Scientist: The target is an antitoxin VbhA domain-containing protein from an unclassified Hymenobacter, possibly just one domain of it. Its site is largely helical, and the binder is a nanobody, numbered sequentially along the chain.

Target sequence: MASPEFTPFPPDLPPAERQARLKRQSHVTWGVAIATIAGAAPSPIVLDALQGYIDGEQSLEDLMALYNPSEADTQALAATVRREKFTR

Starting nanobody: QVQLQESGGGLVQTGGSLRLSCKASGRGFSLYDVAWSRQAPGKQREFVASIDSAGRSTYYSGSVKGRFTVSRDNAKETVYLQMNDLKPEDSAVYYCAAILLPEEGDNILALIYWGRGTQVTVSS

Computed backbone of the complex, before any changes:
Amino acid sequence: MASPEFTPFPPDLPPAERQARLKRQSHVTWGVAIATIAGAAPSPIVLDALQGYIDGEQSLEDLMALYNPSEADTQALAATVRREKFTR
Amino acid sequence: QVQLQESGGGLVQTGGSLRLSCKASGRGFSLYDVAWSRQAPGKQREFVASIDSAGRSTYYSGSVKGRFTVSRDNAKETVYLQMNDLKPEDSAVYYCAAILLPEEGDNILALIYWGRGTQVTVSS
């Protein structure tokens, strides 16, 4: 049984914001899976940024500002951004 | 729940080609995204390529882009990795993995199922 990595949504979100957060969460779930397959588990700092993206507090530009192709723990950021580009 | 078996590896000369297959057994293969990774001895595992469940979106690492092509045939429950213009640095054990994304609204991470790997050796 997998443990949740991310904070549950507040119960009183407006329906449109709930749908937007669900979509961003799906991008993040993909990005983490791709990084995991590459042996590049995201660090707590990267996970915090991904949580901020789900919550609407971090933009795609903010995620890419943290991305460093030389740092394995940041691979989930790039994968998340790429998934968003193809699933808009 | 799904089991994966890679095949098609072997010894090939620099500049040669190989096609790897990832055959799935189990239910719901058409629901899974699939990714290829590789690992050479003493090296970190690296991402190679991925394809979504519908076969519409593909992604490649920079080191293989333009030389490798990932595709799938859901009727045969198989994903392929066509590897052209092979180089000694492509030598590795290649693994496929099936990825089941959670339904929207779930807080759980994706489930990942791994194949056992197939060896590719590229001689100079």

Colleague: Structures and binding changes alike are computed, not measured. Initially, binder A35, A97, I99, I112 and W114 surround target I37, while F47 meets target I34. Binder Y59, I99 and L101 lie against target W30, and D33 forms a salt bridge with target R83.

Scientist: What does E103Q/N107Q/L109T do in CDR3?

Colleague: It is predicted to be neutral. Position 103 stays clear of the target, and Q107 gives up the asparagine's faint contacts. Where leucine grazed target F6, T29 and V32, the polar T109 hydrogen-bonds to target S3. The starting design remains the baseline.

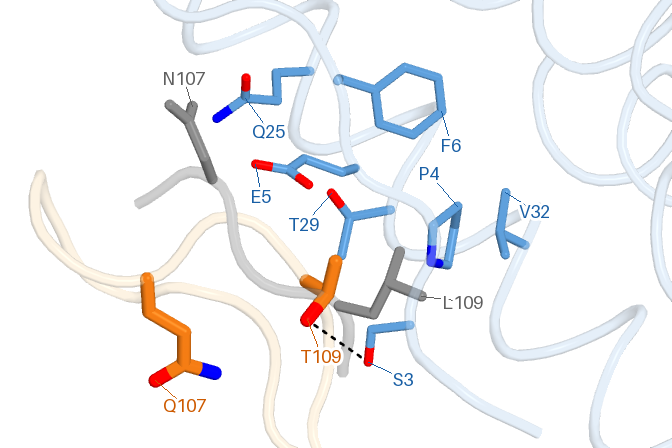
L109T and N107Q near target S3, F6 and Q25, with old side chains gray, new ones orange and target residues blue. Each close-up shows one of several predicted models, with close polar atoms joined by dashes; the discussion ignores those that don't recur across predictions.

Scientist: And L101F/G105Y/I112E, in the same loop?

Colleague: Computed binding goes down, and no reliable pose emerges. L101 rested on target T29 and W30, G105 skimmed target L22 and Q25, and I112 covered target A33, T36 and I37. A charge on that mostly nonpolar patch could be costly, as could the added rings, but their effects can't be separated.

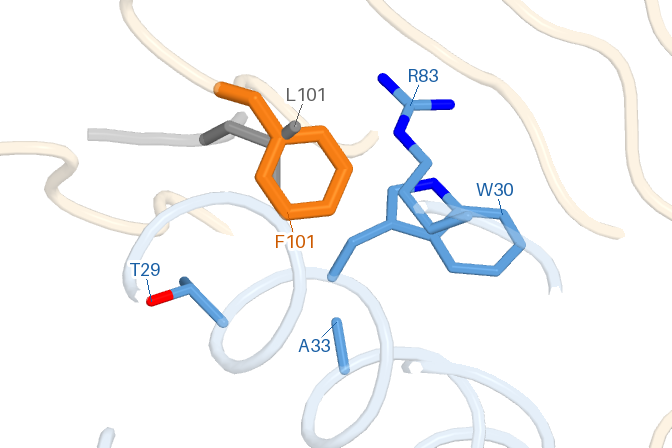
L101F beside target T29, W30 and A33.

Scientist: What about L109P alone?

Colleague: Predicted affinity increases, and this becomes the baseline. Proline trades leucine's glancing contacts for packing against target E5. Binder N107 now meets target P4, and framework R45 hydrogen-bonds to the backbone of target I37. Proline restricts the backbone, so it may hold CDR3 in a shape that suits the target's N-terminal stretch.

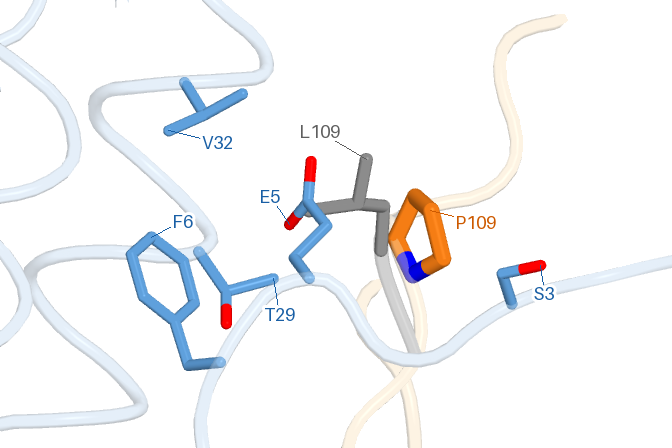
L109P near target S3, E5 and F6.

Scientist: Moving to CDR2, how does S50T/Y59K fare?

Colleague: It is predicted to bind far worse, with no dependable placement. S50 sat against target W30, and Y59 against target W30, R83 and F86. Lysine removes an aromatic face and brings positive charge near an arginine, while threonine adds a branch. Either might contribute.

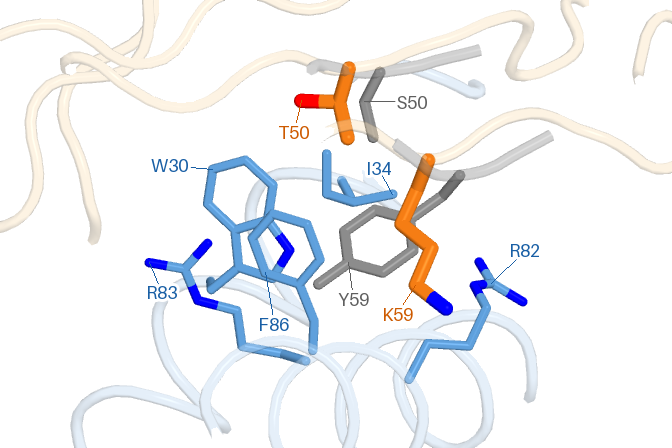
S50T and Y59K among target W30, R82, R83 and F86.

Scientist: What happens with L101I/N107S/I112V in CDR3?

Colleague: Computed binding drops sharply, and the pose is uncertain. Though conservative, these replacements all alter contacting residues: L101 on target W30, I112 on target A33, T36 and I37, and N107 on target P4 and F6, with a hydrogen bond to the F6 backbone. Shorter or differently branched side chains may fit these surfaces less closely.

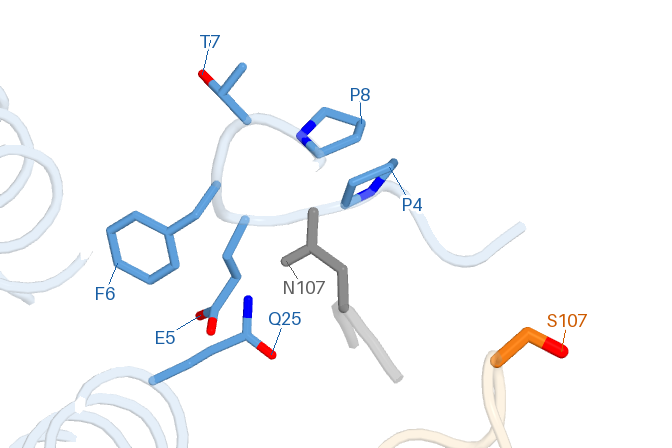
N107S overlaid on the earlier design's pose, near target P4 and F6.

Scientist: And D52E/Y59R/N107D, spanning CDR2 and CDR3?

Colleague: That candidate is much less likely to bind, by the model, and can't be placed with confidence. D52 only brushed target R83. Arginine replaces the Y59 ring beside that same positive residue, and aspartate lacks the amide with which N107 could donate a hydrogen bond to the target F6 backbone. Both are plausible costs.

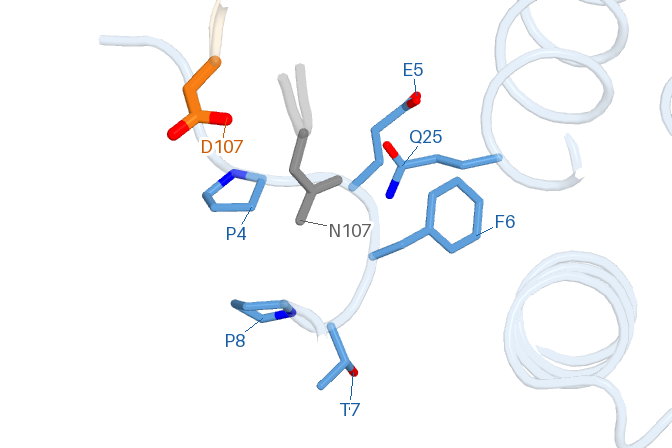
N107D superimposed on the earlier design's pose, beside target E5 and F6.

Scientist: What does trimming CDR3 with I108V do?

Colleague: Predicted affinity is essentially unchanged, so the baseline stays. Isoleucine hardly reached target T29, whereas the smaller valine packs against target A2. Binder S57 gains target F86, while Y59 exchanges packing on target W30 and F86 for a hydrogen bond to target R82. These shifts may cancel out.

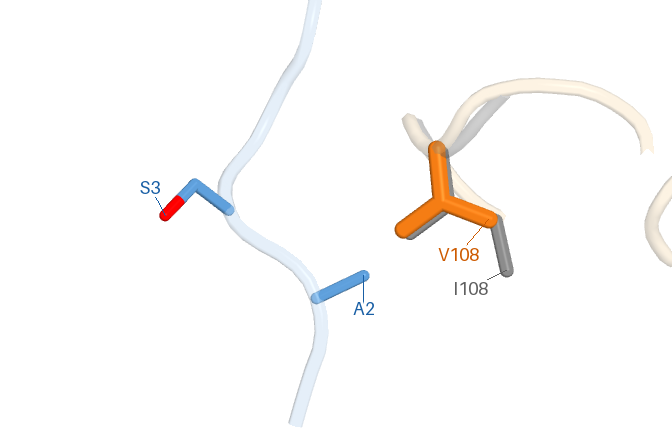
I108V next to target A2 and S3.

Scientist: How about S50F in CDR2?

Colleague: It is predicted to be deleterious. Phenylalanine keeps serine's contact with target W30 and adds target I34, and binder R45 gains a hydrogen bond to the target T36 backbone. However, the salt bridge from binder D33 to target R83 disappears, as does the packing of N107 and P109 on target P4 and E5. The bulky ring may nudge the partners out of alignment.

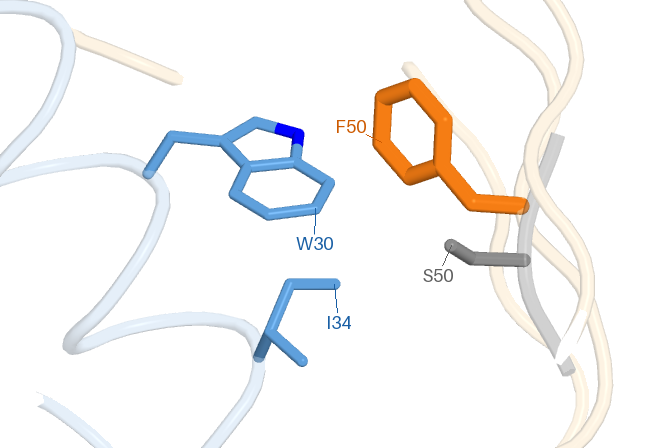
S50F against target W30 and I34.

Scientist: And S57N/I108V?

Colleague: Computed binding goes up, and both replacements enter the baseline. In CDR2, the longer asparagine packs against target F86, which serine only grazed. V108 makes light contact with target A2, S3, E5 and T29. Since I108V alone is predicted to be neutral, N57 is the likelier contributor, though it may need the valine.

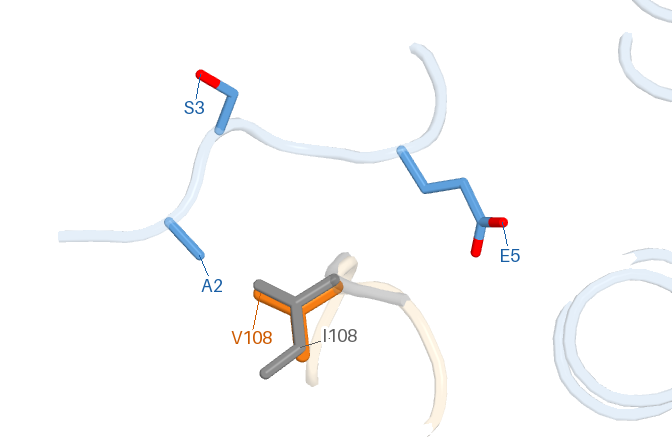
I108V near target A2, S3 and E5.

Scientist: What about removing a CDR3 charge with E103Q?

Colleague: Computed binding holds about level, and the baseline stands. Neither glutamate nor glutamine makes a lasting target contact, so the charge seems to matter little in this pose.

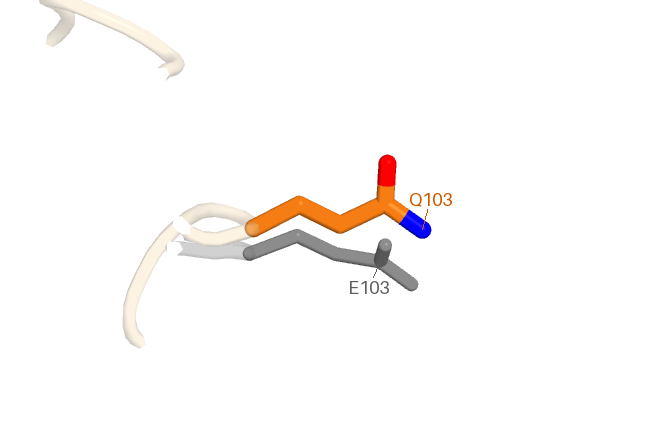
E103Q, with no target residue close enough to show.

Scientist: And the pair E103Q/N107T?

Colleague: Predicted affinity decreases. Position 103 still has no partner. N107 packed on target P4 and hydrogen-bonded to the backbone of target E5 and F6, whereas threonine merely brushes target Q25. Losing that hold is the likely cost.

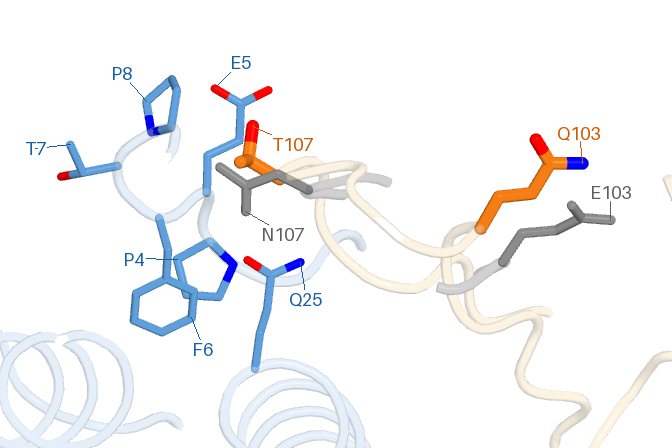
N107T and E103Q, with target P4, E5, F6 and Q25.

Scientist: What does N107T do by itself?

Colleague: Computed binding falls steeply. Threonine packs on target F6, but the hydrogen bonds and the target P4 contact are gone. In this baseline, the short, branched side chain apparently can't stand in for asparagine. The contacts don't explain why the drop is milder alongside E103Q.

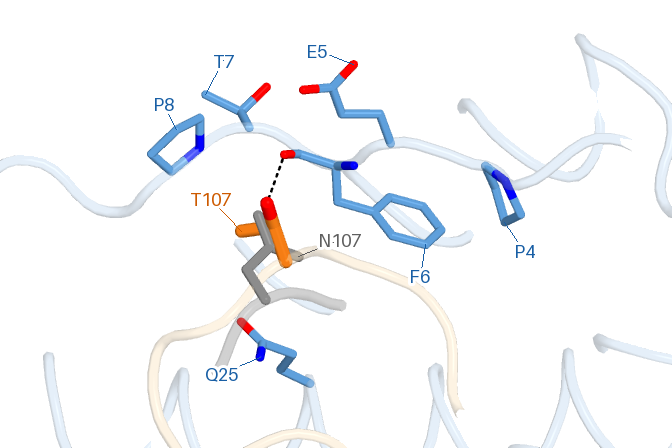
N107T beside target P4, E5 and F6.

Scientist: How does N107D/A110L fare in CDR3?

Colleague: It is predicted to be strongly deleterious, leaving no trustworthy pose. Aspartate puts negative charge where N107 bonded to the backbone of target E5 and F6. Leucine adds bulk where A110 lightly touched target T29 and A33. Repulsion and crowding are both possible.

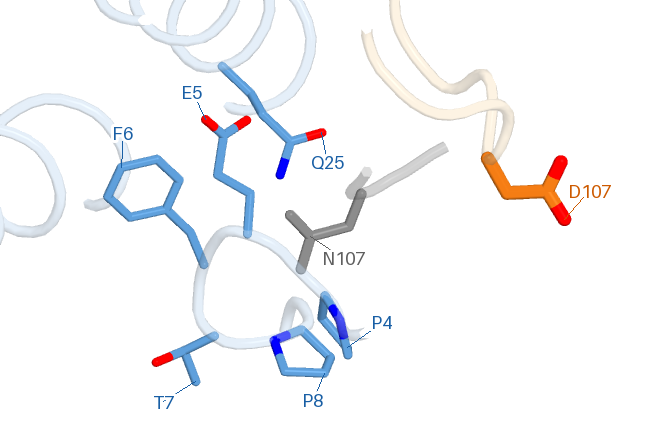
N107D laid over the earlier design's pose, near target P4, E5 and F6.

Scientist: And Y59I/N107R?

Colleague: Predicted affinity decreases greatly. Isoleucine retains tyrosine's packing on target R82 and F86. Arginine keeps a hydrogen bond to the target F6 backbone and packs on F6 and P8, but loses target P4 and E5. Binder R45 also loses its bond to the target I37 backbone. The long arginine may displace the loop, though I59 could share responsibility.

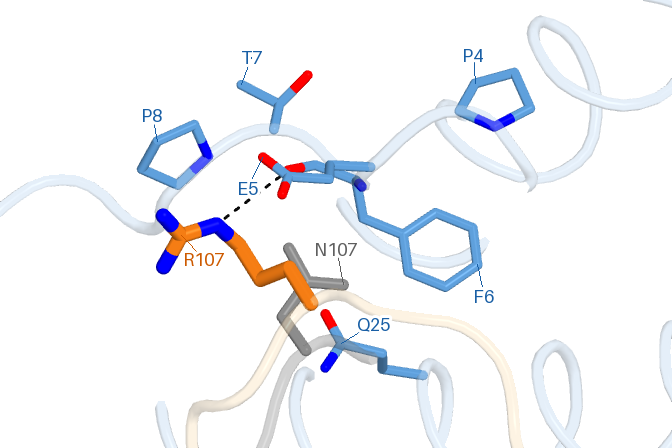
N107R near target P4, F6 and P8.

Scientist: What about L31R/E103Q/P109I, in CDR1 and CDR3?

Colleague: The candidate is predicted to bind worse. Positions 31 and 103 stay off the target, while I109 gives up proline's packing on target E5 and just skims target S3 and T29. The loop seems to rearrange: binder D106 gains target F9 and a salt bridge with target R18, and V108 gains target T29. Meanwhile, binder P102 leaves target T29, E104 leaves target L22, and N107 loses its bond to the target F6 backbone.

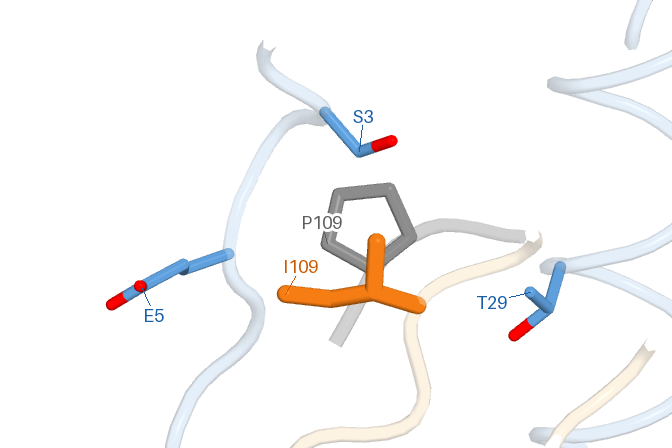
P109I near target S3, E5 and T29.

Scientist: And E104H in CDR3?

Colleague: It is predicted to be neutral, so the baseline is kept. Histidine loses glutamate's packing on target L22. Possibly in compensation, the binder G105 backbone hydrogen-bonds to target Q25, and D106 packs on target P8 and bonds to the target F9 backbone.

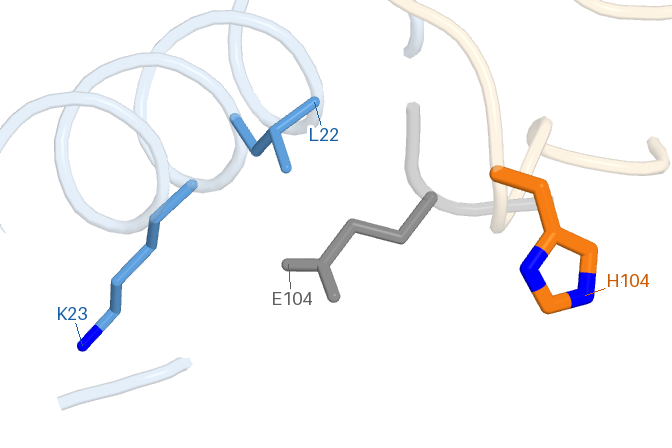
E104H beside target L22 and K23.

Scientist: What does L100Y/N107T/P109I do in CDR3?

Colleague: It is predicted to bind better and becomes the baseline. Neither leucine nor tyrosine at 100 contacts the target steadily. T107 and I109 release target P4, E5 and F6, making only faint contacts elsewhere. Binder I99 gains target I34, D106 gains target F9, and E103 takes over target L22 from E104, while P102 leaves target T29. N107T and P109I each appear in candidates predicted to bind worse, so I infer that the combination supports a different loop arrangement, with no single replacement earning the credit.

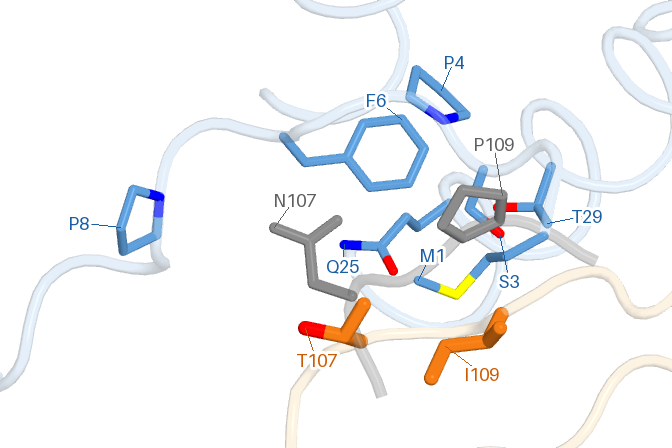
N107T and P109I near target S3, F6, Q25 and T29.

Scientist: Which design is best overall?

Colleague: That last candidate, which carries S57N/L100Y/N107T/I108V/L109I relative to the start. It is predicted to bind far better than the starting nanobody, with a confidently modelled interface.

Final nanobody: QVQLQESGGGLVQTGGSLRLSCKASGRGFSLYDVAWSRQAPGKQREFVASIDSAGRNTYYSGSVKGRFTVSRDNAKETVYLQMNDLKPEDSAVYYCAAIYLPEEGDTVIALIYWGRGTQVTVSS

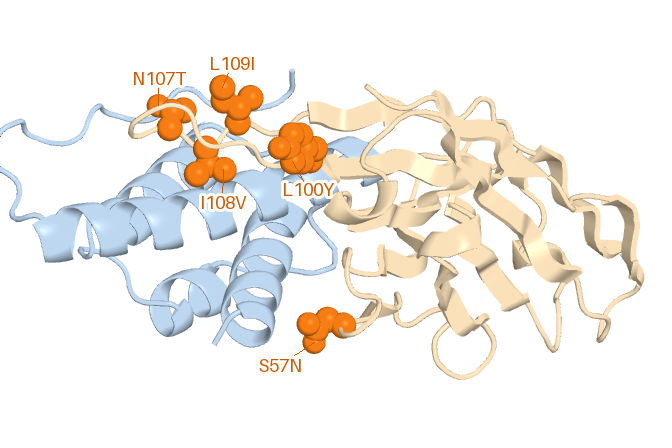
The final complex, with the target pale blue, the binder pale orange and side chains that differ from the start as orange spheres.

Scientist: So what does this target want from a binder?

Colleague: The predictions favor a largely nonpolar cover over target I34 and I37, supplied by binder A35, F47, A97, I99, I112 and W114, with R45 bonding to the target backbone. They favor leucine at 101 against target W30, and acidic D33 and D106 paired with target R83 and R18. In CDR2, they favor a small residue at 50, asparagine at 57 against target F86, and tyrosine at 59 against target R82.

CDR3 has alternative modelled solutions. With P109, the predictions favor N107 holding the target's N-terminal backbone. With Y100, T107 and I109 together, V108 packs on target L22, S26 and T29 and makes backbone hydrogen bonds to target Q25 and T29.

They disfavor a bulky ring at 50 and replacing N107 while P109 remains. Positive charge at 59 and negative charge at 112 also look risky, though those appear only alongside other replacements.